User: The target is a tetrapyrrole biosynthesis glutamyl-tRNA reductase dimerisation domain-containing protein from Cyanophyceae.

Target sequence: MDDLKAVVAQNQESRRRIAQEAEGLLEEESEAFDVWLRSLETVTTISCLRDKIETIREQELEKALSRLGSEFAEKHQEVIEALTRGIVNKILHDPMVQLRAQQDVEARRRCMQTLQMLFNLDVEELFS

Starting minibinder: MSYEEARRRIRELAERELGDPDITEAFLDSFDEVYRRLGPARLDRIFRLHALAIRALGAARRR

Here is the predicted structure of the unmutated complex.
Amino acid sequence: MDDLKAVVAQNQESRRRIAQEAEGLLEEESEAFDVWLRSLETVTTISCLRDKIETIREQELEKALSRLGSEFAEKHQEVIEALTRGIVNKILHDPMVQLRAQQDVEARRRCMQTLQMLFNLDVEELFS
Amino acid sequence: MSYEEARRRIRELAERELGDPDITEAFLDSFDEVYRRLGPARLDRIFRLHALAIRALGAARRR
């Protein structure tokens, strides 16, 4: 069996199942469902961005520790890891505040689409 | 259940399932925006919808 085709089909079914459950919970309130769907795009985009950045942080940390040798790495790993987390957090602080402060629905949507393009985010893959 | 209690439960669930402060705050922003738009009469539905999404996202990220 083609494992790639199975992963794609599973991801599509998961998204459909979530939407069906949400519609069941808000069957009588289509406006509530629409508002929730729009907010889900924001959460999904931020989640995918955070996952991609975390992967990069972990890979670069591992490279650095490996190049430093086991004695130095064991002695200083916590400080070096905290450095990597501090850098990521400081870079992302202002962008995250700005993204959450955007009240214009269309401007927020454009920001999410731009982030997806700039960082090559695959938000559908998050549900696989 | 009160707005404050529902919001606290959403934060706790998001922290437990997702473990990321930025994602947790995004869910709380969504919860507050939907609550503001729809009002307190729909609080239970708003809570259940966000809890469903958090659990689904957590399950997806563990795969």

Expert: All structures and binding effects here are computed predictions, not experimental findings.

User: What do p.Glu33Lys, p.Leu38Ser and p.Leu49Phe do to the binder?

Expert: They are predicted to be deleterious. In the parent, here the starting design, Glu33 pairs with target Arg108, Leu38 meets target Ala32, and Leu49 lies against target Ala22, Leu26 and Trp36. Charge reversal or disturbed packing may hurt, but the mutant cannot be placed reliably.

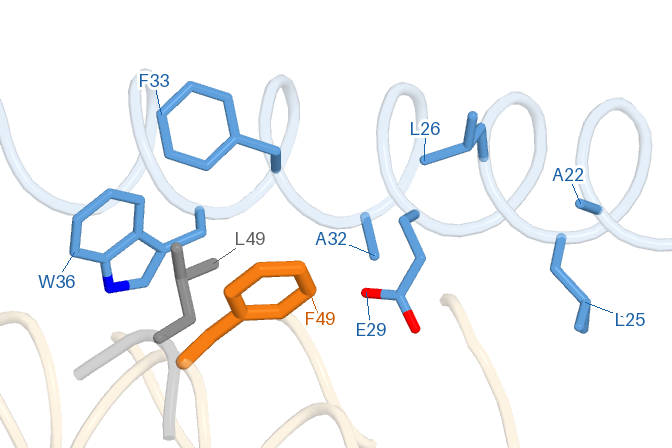
Binder p.Leu49Phe, old side chain gray and new orange, with target residues including Ala22, Leu26 and Trp36 in blue. Throughout, dashed lines are the polar contacts of just the one model drawn; the discussion ignores those that don't recur across predictions.

User: What about p.Ile23Leu, p.Arg48Ala and p.Gly58Ala?

Expert: This mutant is predicted to be neutral, so the parent stays. Leu23, in binder helix 2, keeps target Ser47 and adds Ile46, while some packing elsewhere is lost. Binder positions 48 and 58 have little contact to lose.

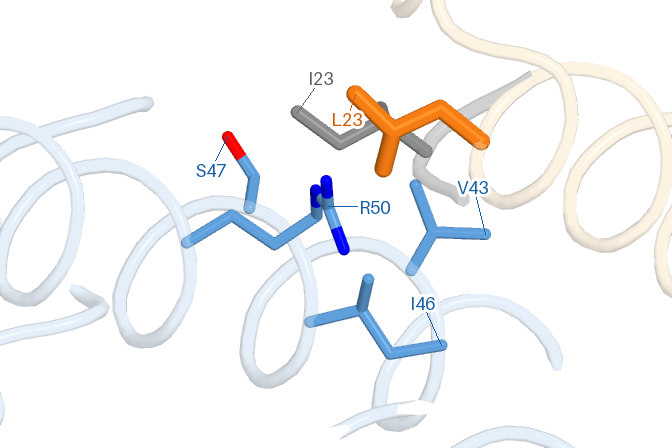
Binder p.Ile23Leu beside target Ile46 and Ser47.

User: And p.Asp20Leu, p.Asp22Glu and p.Arg61Gln?

Expert: The predicted effect is negative. Both parent aspartates form salt bridges with target Arg50, and Arg61 forms one with target Asp51. Removing charges at binder positions 20 and 61 may be costly, though the new contacts are uncertain.

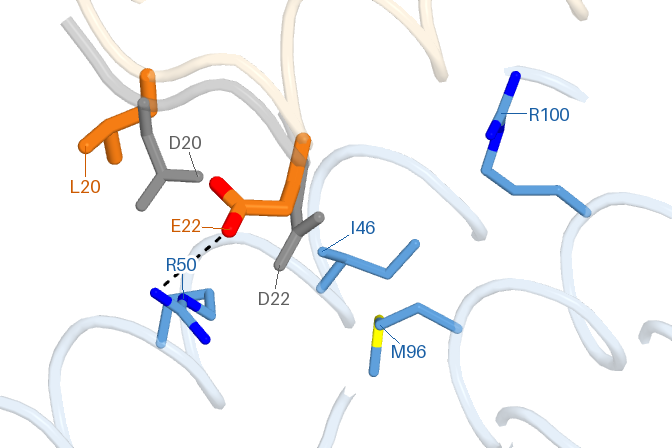
Binder p.Asp22Glu and p.Asp20Leu near target Arg50 and Met96.

User: How do p.Asp29Lys, p.Leu38Val and p.Leu57Ile fare?

Expert: The mutant is predicted to bind more weakly. Binder Asp29 pairs with target Arg100, which lysine could repel. The two leucines meet target Ala32, Leu126 and Phe127, where beta-branched replacements might fit poorly. No dependable arrangement emerges to check either idea.

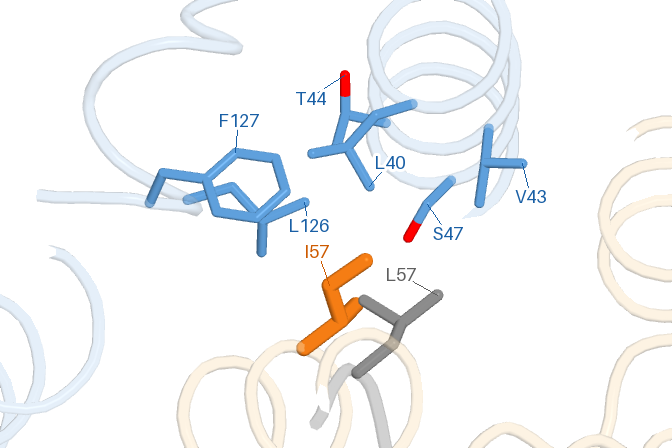
Binder p.Leu57Ile near target Leu126 and Phe127.

User: What of p.Ala26Glu, p.Phe27Val and p.Arg48Met?

Expert: Together they are predicted to be harmful. Binder Ala26 and Phe27 cover target Val43, whereas Arg48 only grazes target Leu25. Adding charge and removing a ring beside a nonpolar residue could be unfavorable, but how this mutant docks is unclear.

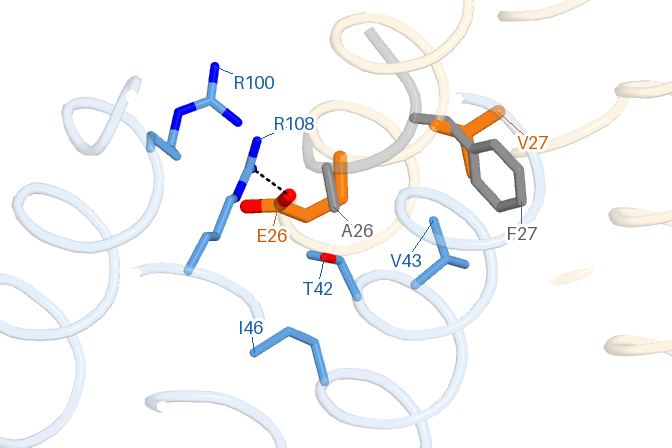
Binder p.Ala26Glu and p.Phe27Val near target Thr42, Val43 and Ile46.

User: What happens with p.Arg48Gln, p.Leu52Ile and p.Ala60Arg?

Expert: They are predicted to be beneficial, and this mutant becomes the parent. In binder helix 3, Ala60 rests against target Phe127; the longer Arg60 hydrogen-bonds to the target backbone at Glu125, Leu126 and Ser128. That plausibly explains the gain, since binder Gln48 and Ile52 make no lasting contact, but no change is isolated.

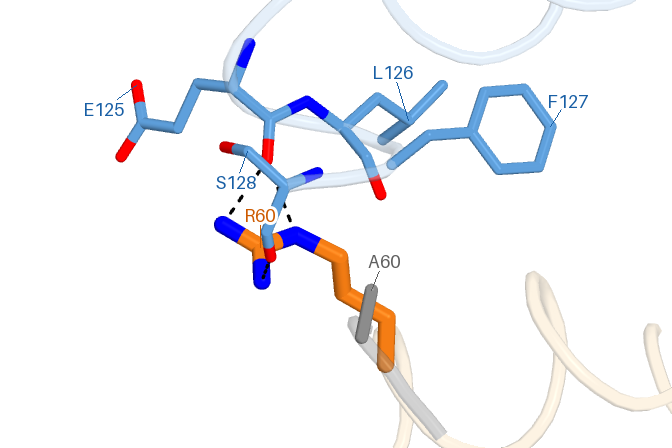
Binder p.Ala60Arg beside target Glu125 through Ser128.

User: And p.Ile23Leu, p.Phe27Tyr and p.Arg61Ala?

Expert: These are predicted to be harmless, but are not kept. Binder Tyr27 meets target Leu40 and Val43 as phenylalanine does. Ala61 gives up bonds to target Ser47 and Asp51, perhaps offset by Leu23 reaching target Ile46 and Arg50.

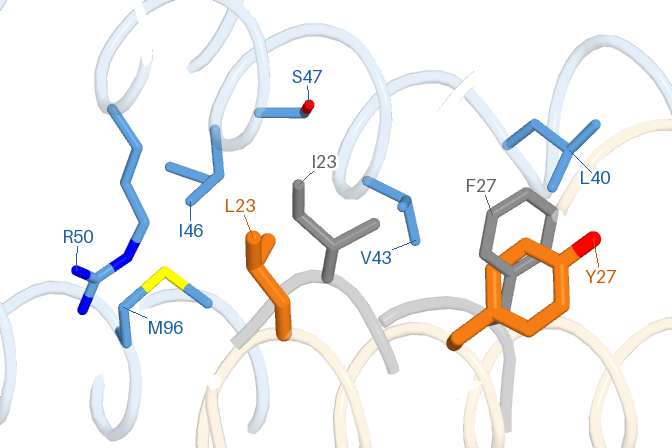
Binder p.Ile23Leu and p.Phe27Tyr near target Leu40, Val43 and Ile46.

User: What about p.Asp22Tyr, p.Arg37Ala and p.His50Gln?

Expert: This mutant is predicted to bind much more tightly and becomes the parent. Binder Tyr22 trades a salt bridge with target Arg50 for packing against it, keeps target Met96, reaches Leu92 and hydrogen-bonds to Asn89. A ring with a polar tip seems well suited to this mixed surface. Binder Gln50 hydrogen-bonds to target Trp36, which histidine only brushes, while Ala37 largely releases target Val35. The credit may be shared.

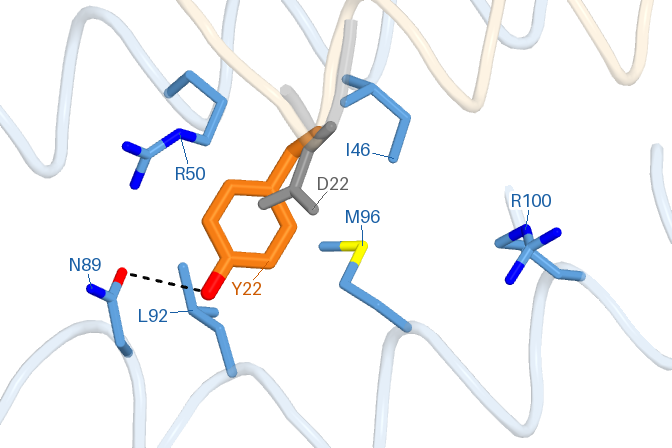
Binder p.Asp22Tyr among target Arg50, Asn89, Leu92 and Met96.

User: How about p.Tyr22Asp, p.Asp44Gly and p.Gln50His?

Expert: The predicted effect is strongly negative. Binder Asp22 regains its salt bridge but loses target Asn89 and Leu92, and His50 touches target Trp36 without a hydrogen bond. Binder position 44 is off the interface, though glycine may loosen its helix.

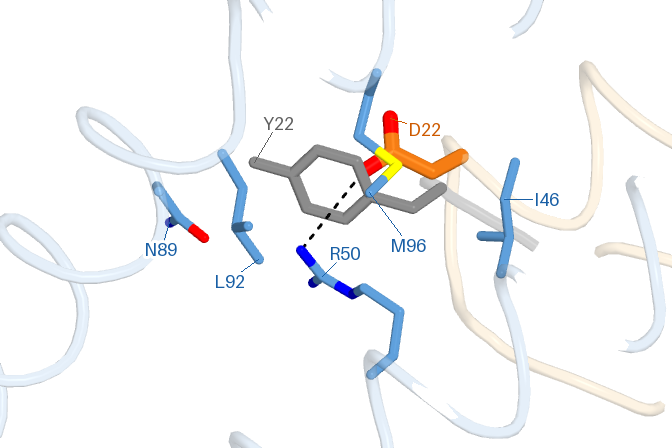
Binder p.Tyr22Asp near target Arg50, Asn89 and Leu92.

User: And p.Tyr22Asp with p.Ile23Leu and p.Glu25Leu?

Expert: That combination is predicted to be deleterious. The tyrosine's contacts with target Asn89 and Leu92 disappear, and binder Leu25 touches target Arg100 but cannot form glutamate's salt bridge. Binder Leu23, tolerated earlier, is a less likely cause.

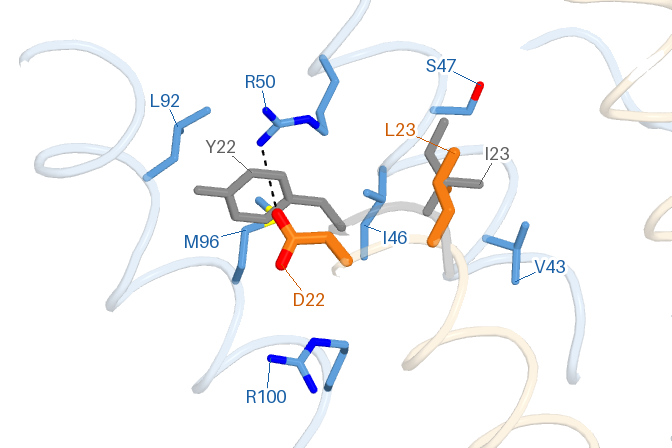
Binder p.Tyr22Asp and p.Ile23Leu near target Ser47, Arg50 and Leu92.

User: What do p.Ala26Leu, p.Val34Ala and p.Leu57Ser do?

Expert: They are predicted to weaken binding. Binder Ala26 nestles against target Thr42, Val43 and Ile46; leucine exchanges Thr42 for Arg100. Its bulk may displace binder Tyr22, which loses target Asn89 and Leu92. Binder Ser57 retains little of leucine's contact with target Ser47 and Leu126, while Ala34 still meets target Trp36.

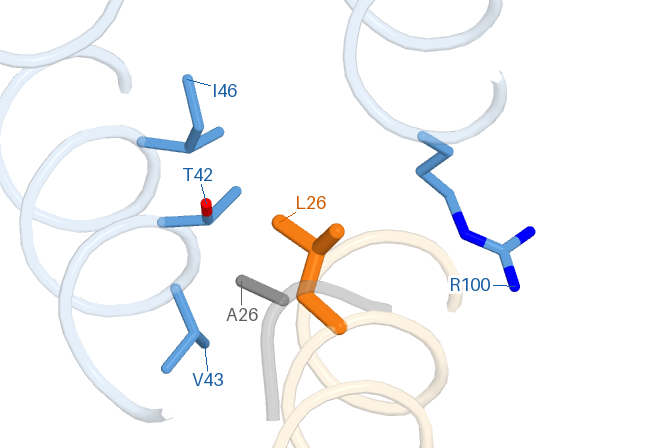
Binder p.Ala26Leu near target Thr42, Val43, Ile46 and Arg100.

User: What of p.Leu49Gly, p.Gln50His and p.Arg60Pro?

Expert: These are predicted to be very harmful. Binder positions 49 and 50 nearly let go of target Trp36, and Pro60 loses arginine's bonds to target Glu124 and Glu125. Glycine and proline may also destabilize binder helix 3.

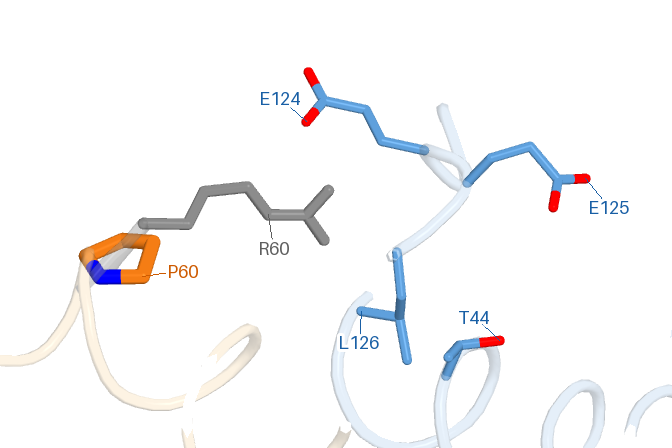
Binder p.Arg60Pro near target Glu124 and Glu125.

User: And p.Tyr22Asp, p.Ile23Ala and p.Val34Tyr?

Expert: Much weaker binding is predicted. Parent Tyr22 and Ile23 both lean on target Arg50, and Val34 on target Trp36. Shrinking the first pair may remove packing, while binder Tyr34 may crowd its site. Without a reliable modelled complex, this remains conjecture.

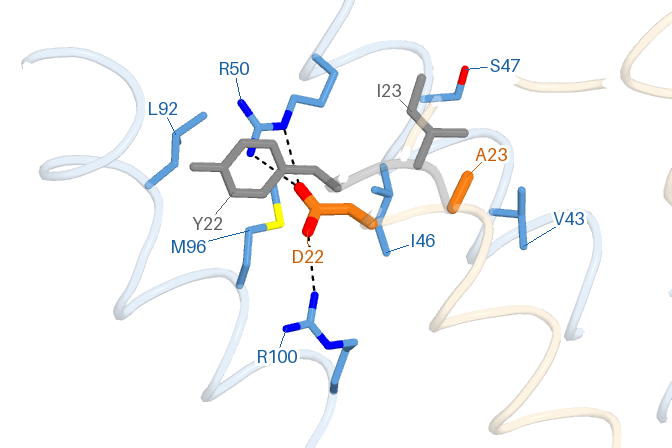
Binder p.Tyr22Asp and p.Ile23Ala near target Ser47, Arg50 and Met96.

User: How do p.Leu38Tyr, p.Arg45His and p.Arg60Tyr fare?

Expert: They are predicted to be strongly deleterious. Binder Tyr38 keeps target Ala32 and Val35, but His45 loses the salt bridge to target Glu29. Binder Tyr60 lies against target Leu126 instead of bonding to Glu124 and Glu125. Both acidic patches appear to prefer a positive partner.

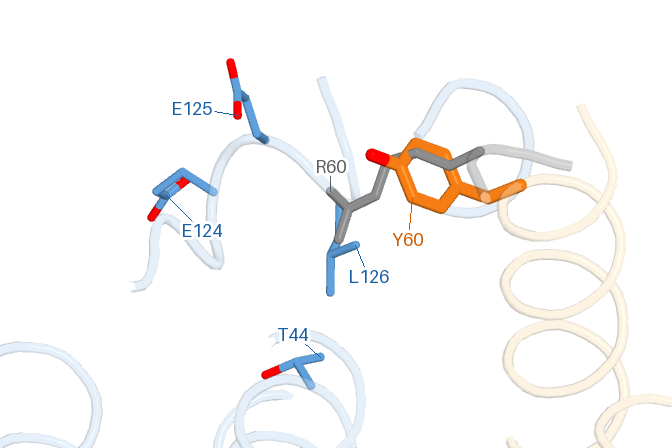
Binder p.Arg60Tyr beside target Glu124, Glu125 and Leu126.

User: What about p.Asp20Trp, p.Arg42Ser and p.Ile52Ala?

Expert: A large negative effect is predicted. Trp20, in a binder loop, gives up the salt bridge to target Arg50 and spreads onto Ile46, Leu92 and Met96. The binder shifts and Tyr22 loses target Arg50, Asn89 and Leu92, suggesting the rings compete. Binder Ser42 and Ala52 lose target Glu28 and Phe127, respectively.

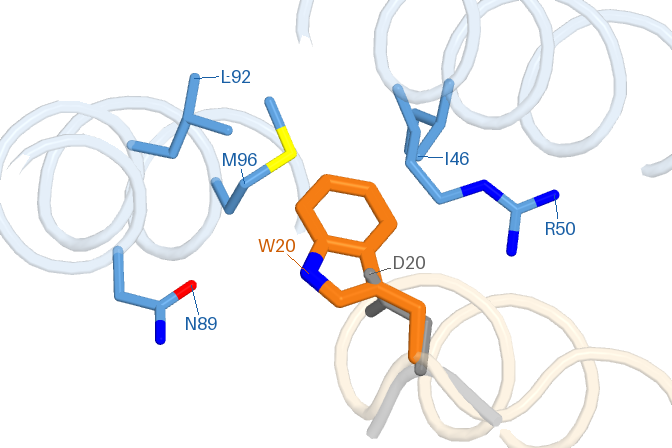
Binder p.Asp20Trp near target Arg50, Leu92 and Met96, with the parent overlaid on the new pose.

User: And p.Tyr22Asp, p.Asp44Glu and p.Arg60Ala?

Expert: The mutant is predicted to bind far more weakly. Binder Asp22 lacks tyrosine's reach to target Asn89 and Leu92, and Ala60 cannot bond to target Glu124 or Glu125. Binder Glu44 stays off the interface, so the two reversions probably dominate.

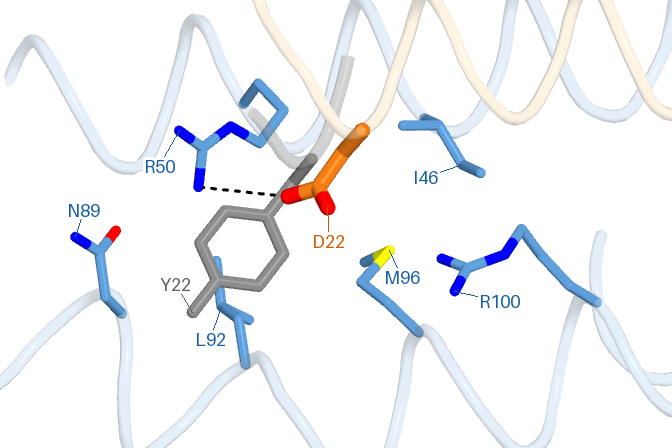
Binder p.Tyr22Asp near target Asn89, Leu92 and Met96.

User: What happens with p.Leu18Val, p.Tyr22Asp and p.Gln50His?

Expert: They are predicted to be very harmful. Position 18, in binder helix 1, has no persistent target contact either way. The likelier causes are trading tyrosine's broad contact for a salt bridge to target Arg50, and losing the hydrogen bond to target Trp36.

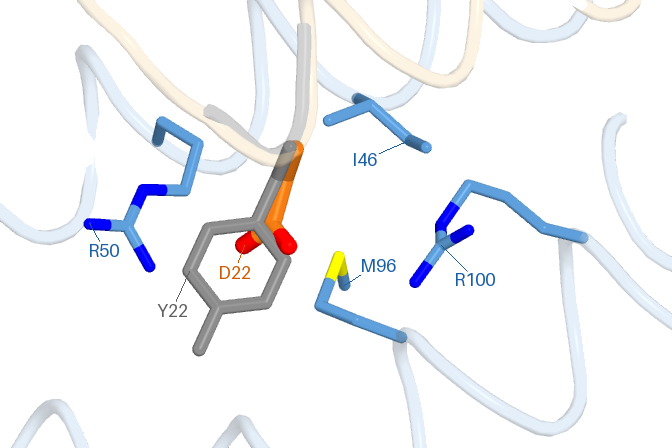
Binder p.Tyr22Asp near target Arg50 and Met96, with the parent overlaid on the new pose.

User: How about p.Glu33Ala, p.Leu49Met and p.Gln50Met?

Expert: The predicted effect is neutral, and the parent stays. Binder Ala33 loses the salt bridge to target Arg108, which seems dispensable here. Both methionines lie against target Trp36, and Met49 hydrogen-bonds to it through the binder backbone, perhaps replacing glutamine's bond.

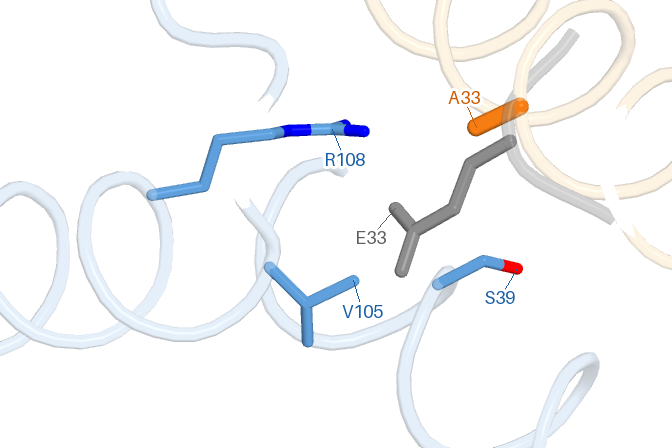
Binder p.Glu33Ala near target Ser39, Val105 and Arg108.

User: And p.Tyr22Phe, p.Leu49Thr and p.Ala56Leu?

Expert: These are predicted to be strongly deleterious. Binder Phe22 keeps the ring contacts and adds target His93, but has no hydroxyl to bond with target Asn89. Binder Thr49 and Leu56 still meet target Trp36 and Phe127, respectively. The hydroxyl may matter, though threonine's low helix propensity or leucine's bulk could also contribute.

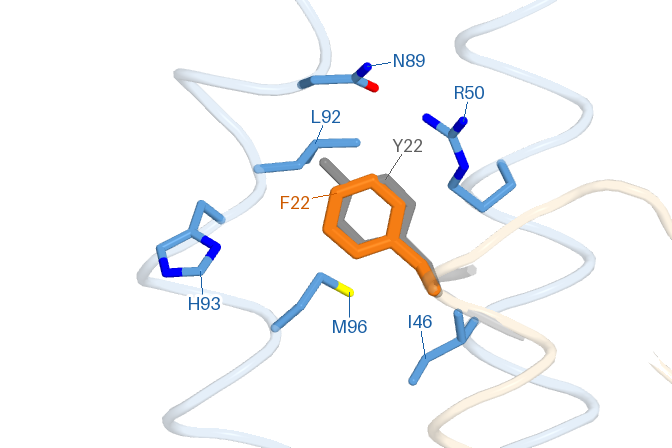
Binder p.Tyr22Phe among target Asn89, Leu92, His93 and Met96.

User: Which design is best overall?

Expert: The parent carrying p.Asp22Tyr, p.Arg37Ala, p.Arg48Gln, p.His50Gln, p.Leu52Ile and p.Ala60Arg. It is predicted to bind much more tightly than the start, with a confidently modelled interface.

Its sequence: MSYEEARRRIRELAERELGDPYITEAFLDSFDEVYRALGPARLDRIFQLQAIAIRALGARRRR

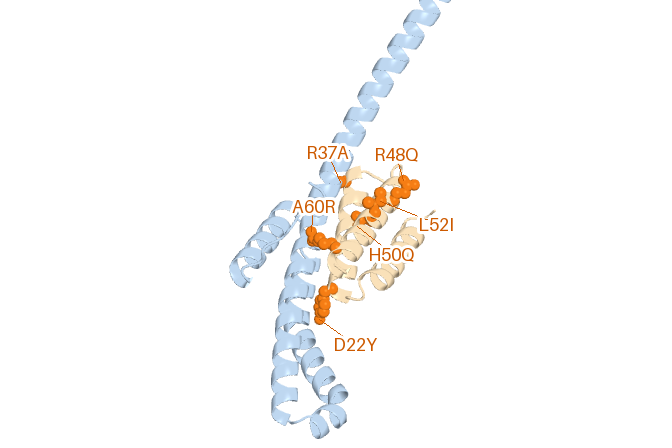
The final complex, target pale blue and binder pale orange, with side chains that differ from the start as orange spheres.

User: What does this target want from a binder?

Expert: The predictions favor an interface built on binder helices 2 and 3, although grouped changes make each residue's role an inference. The best-supported choices are Tyr22, spanning target Arg50, Leu92 and Met96 while bonding to Asn89, and binder Arg60, engaging target Glu124 and the nearby backbone. Against target Trp36, binder Leu49 with Gln50 serves about as well as two methionines.

They also favor keeping binder position 26 small, positions 23, 27, 38 and 57 hydrophobic, and charges complementary: binder Asp20 and Glu25 opposite target Arg50 and Arg100, and binder Arg42 and Arg45 opposite target Glu28 and Glu29. They disfavor binders with aspartate or phenylalanine at 22, histidine at 50, a bulky ring at 20, lysines facing target arginines, or new glycines or prolines in helix 3.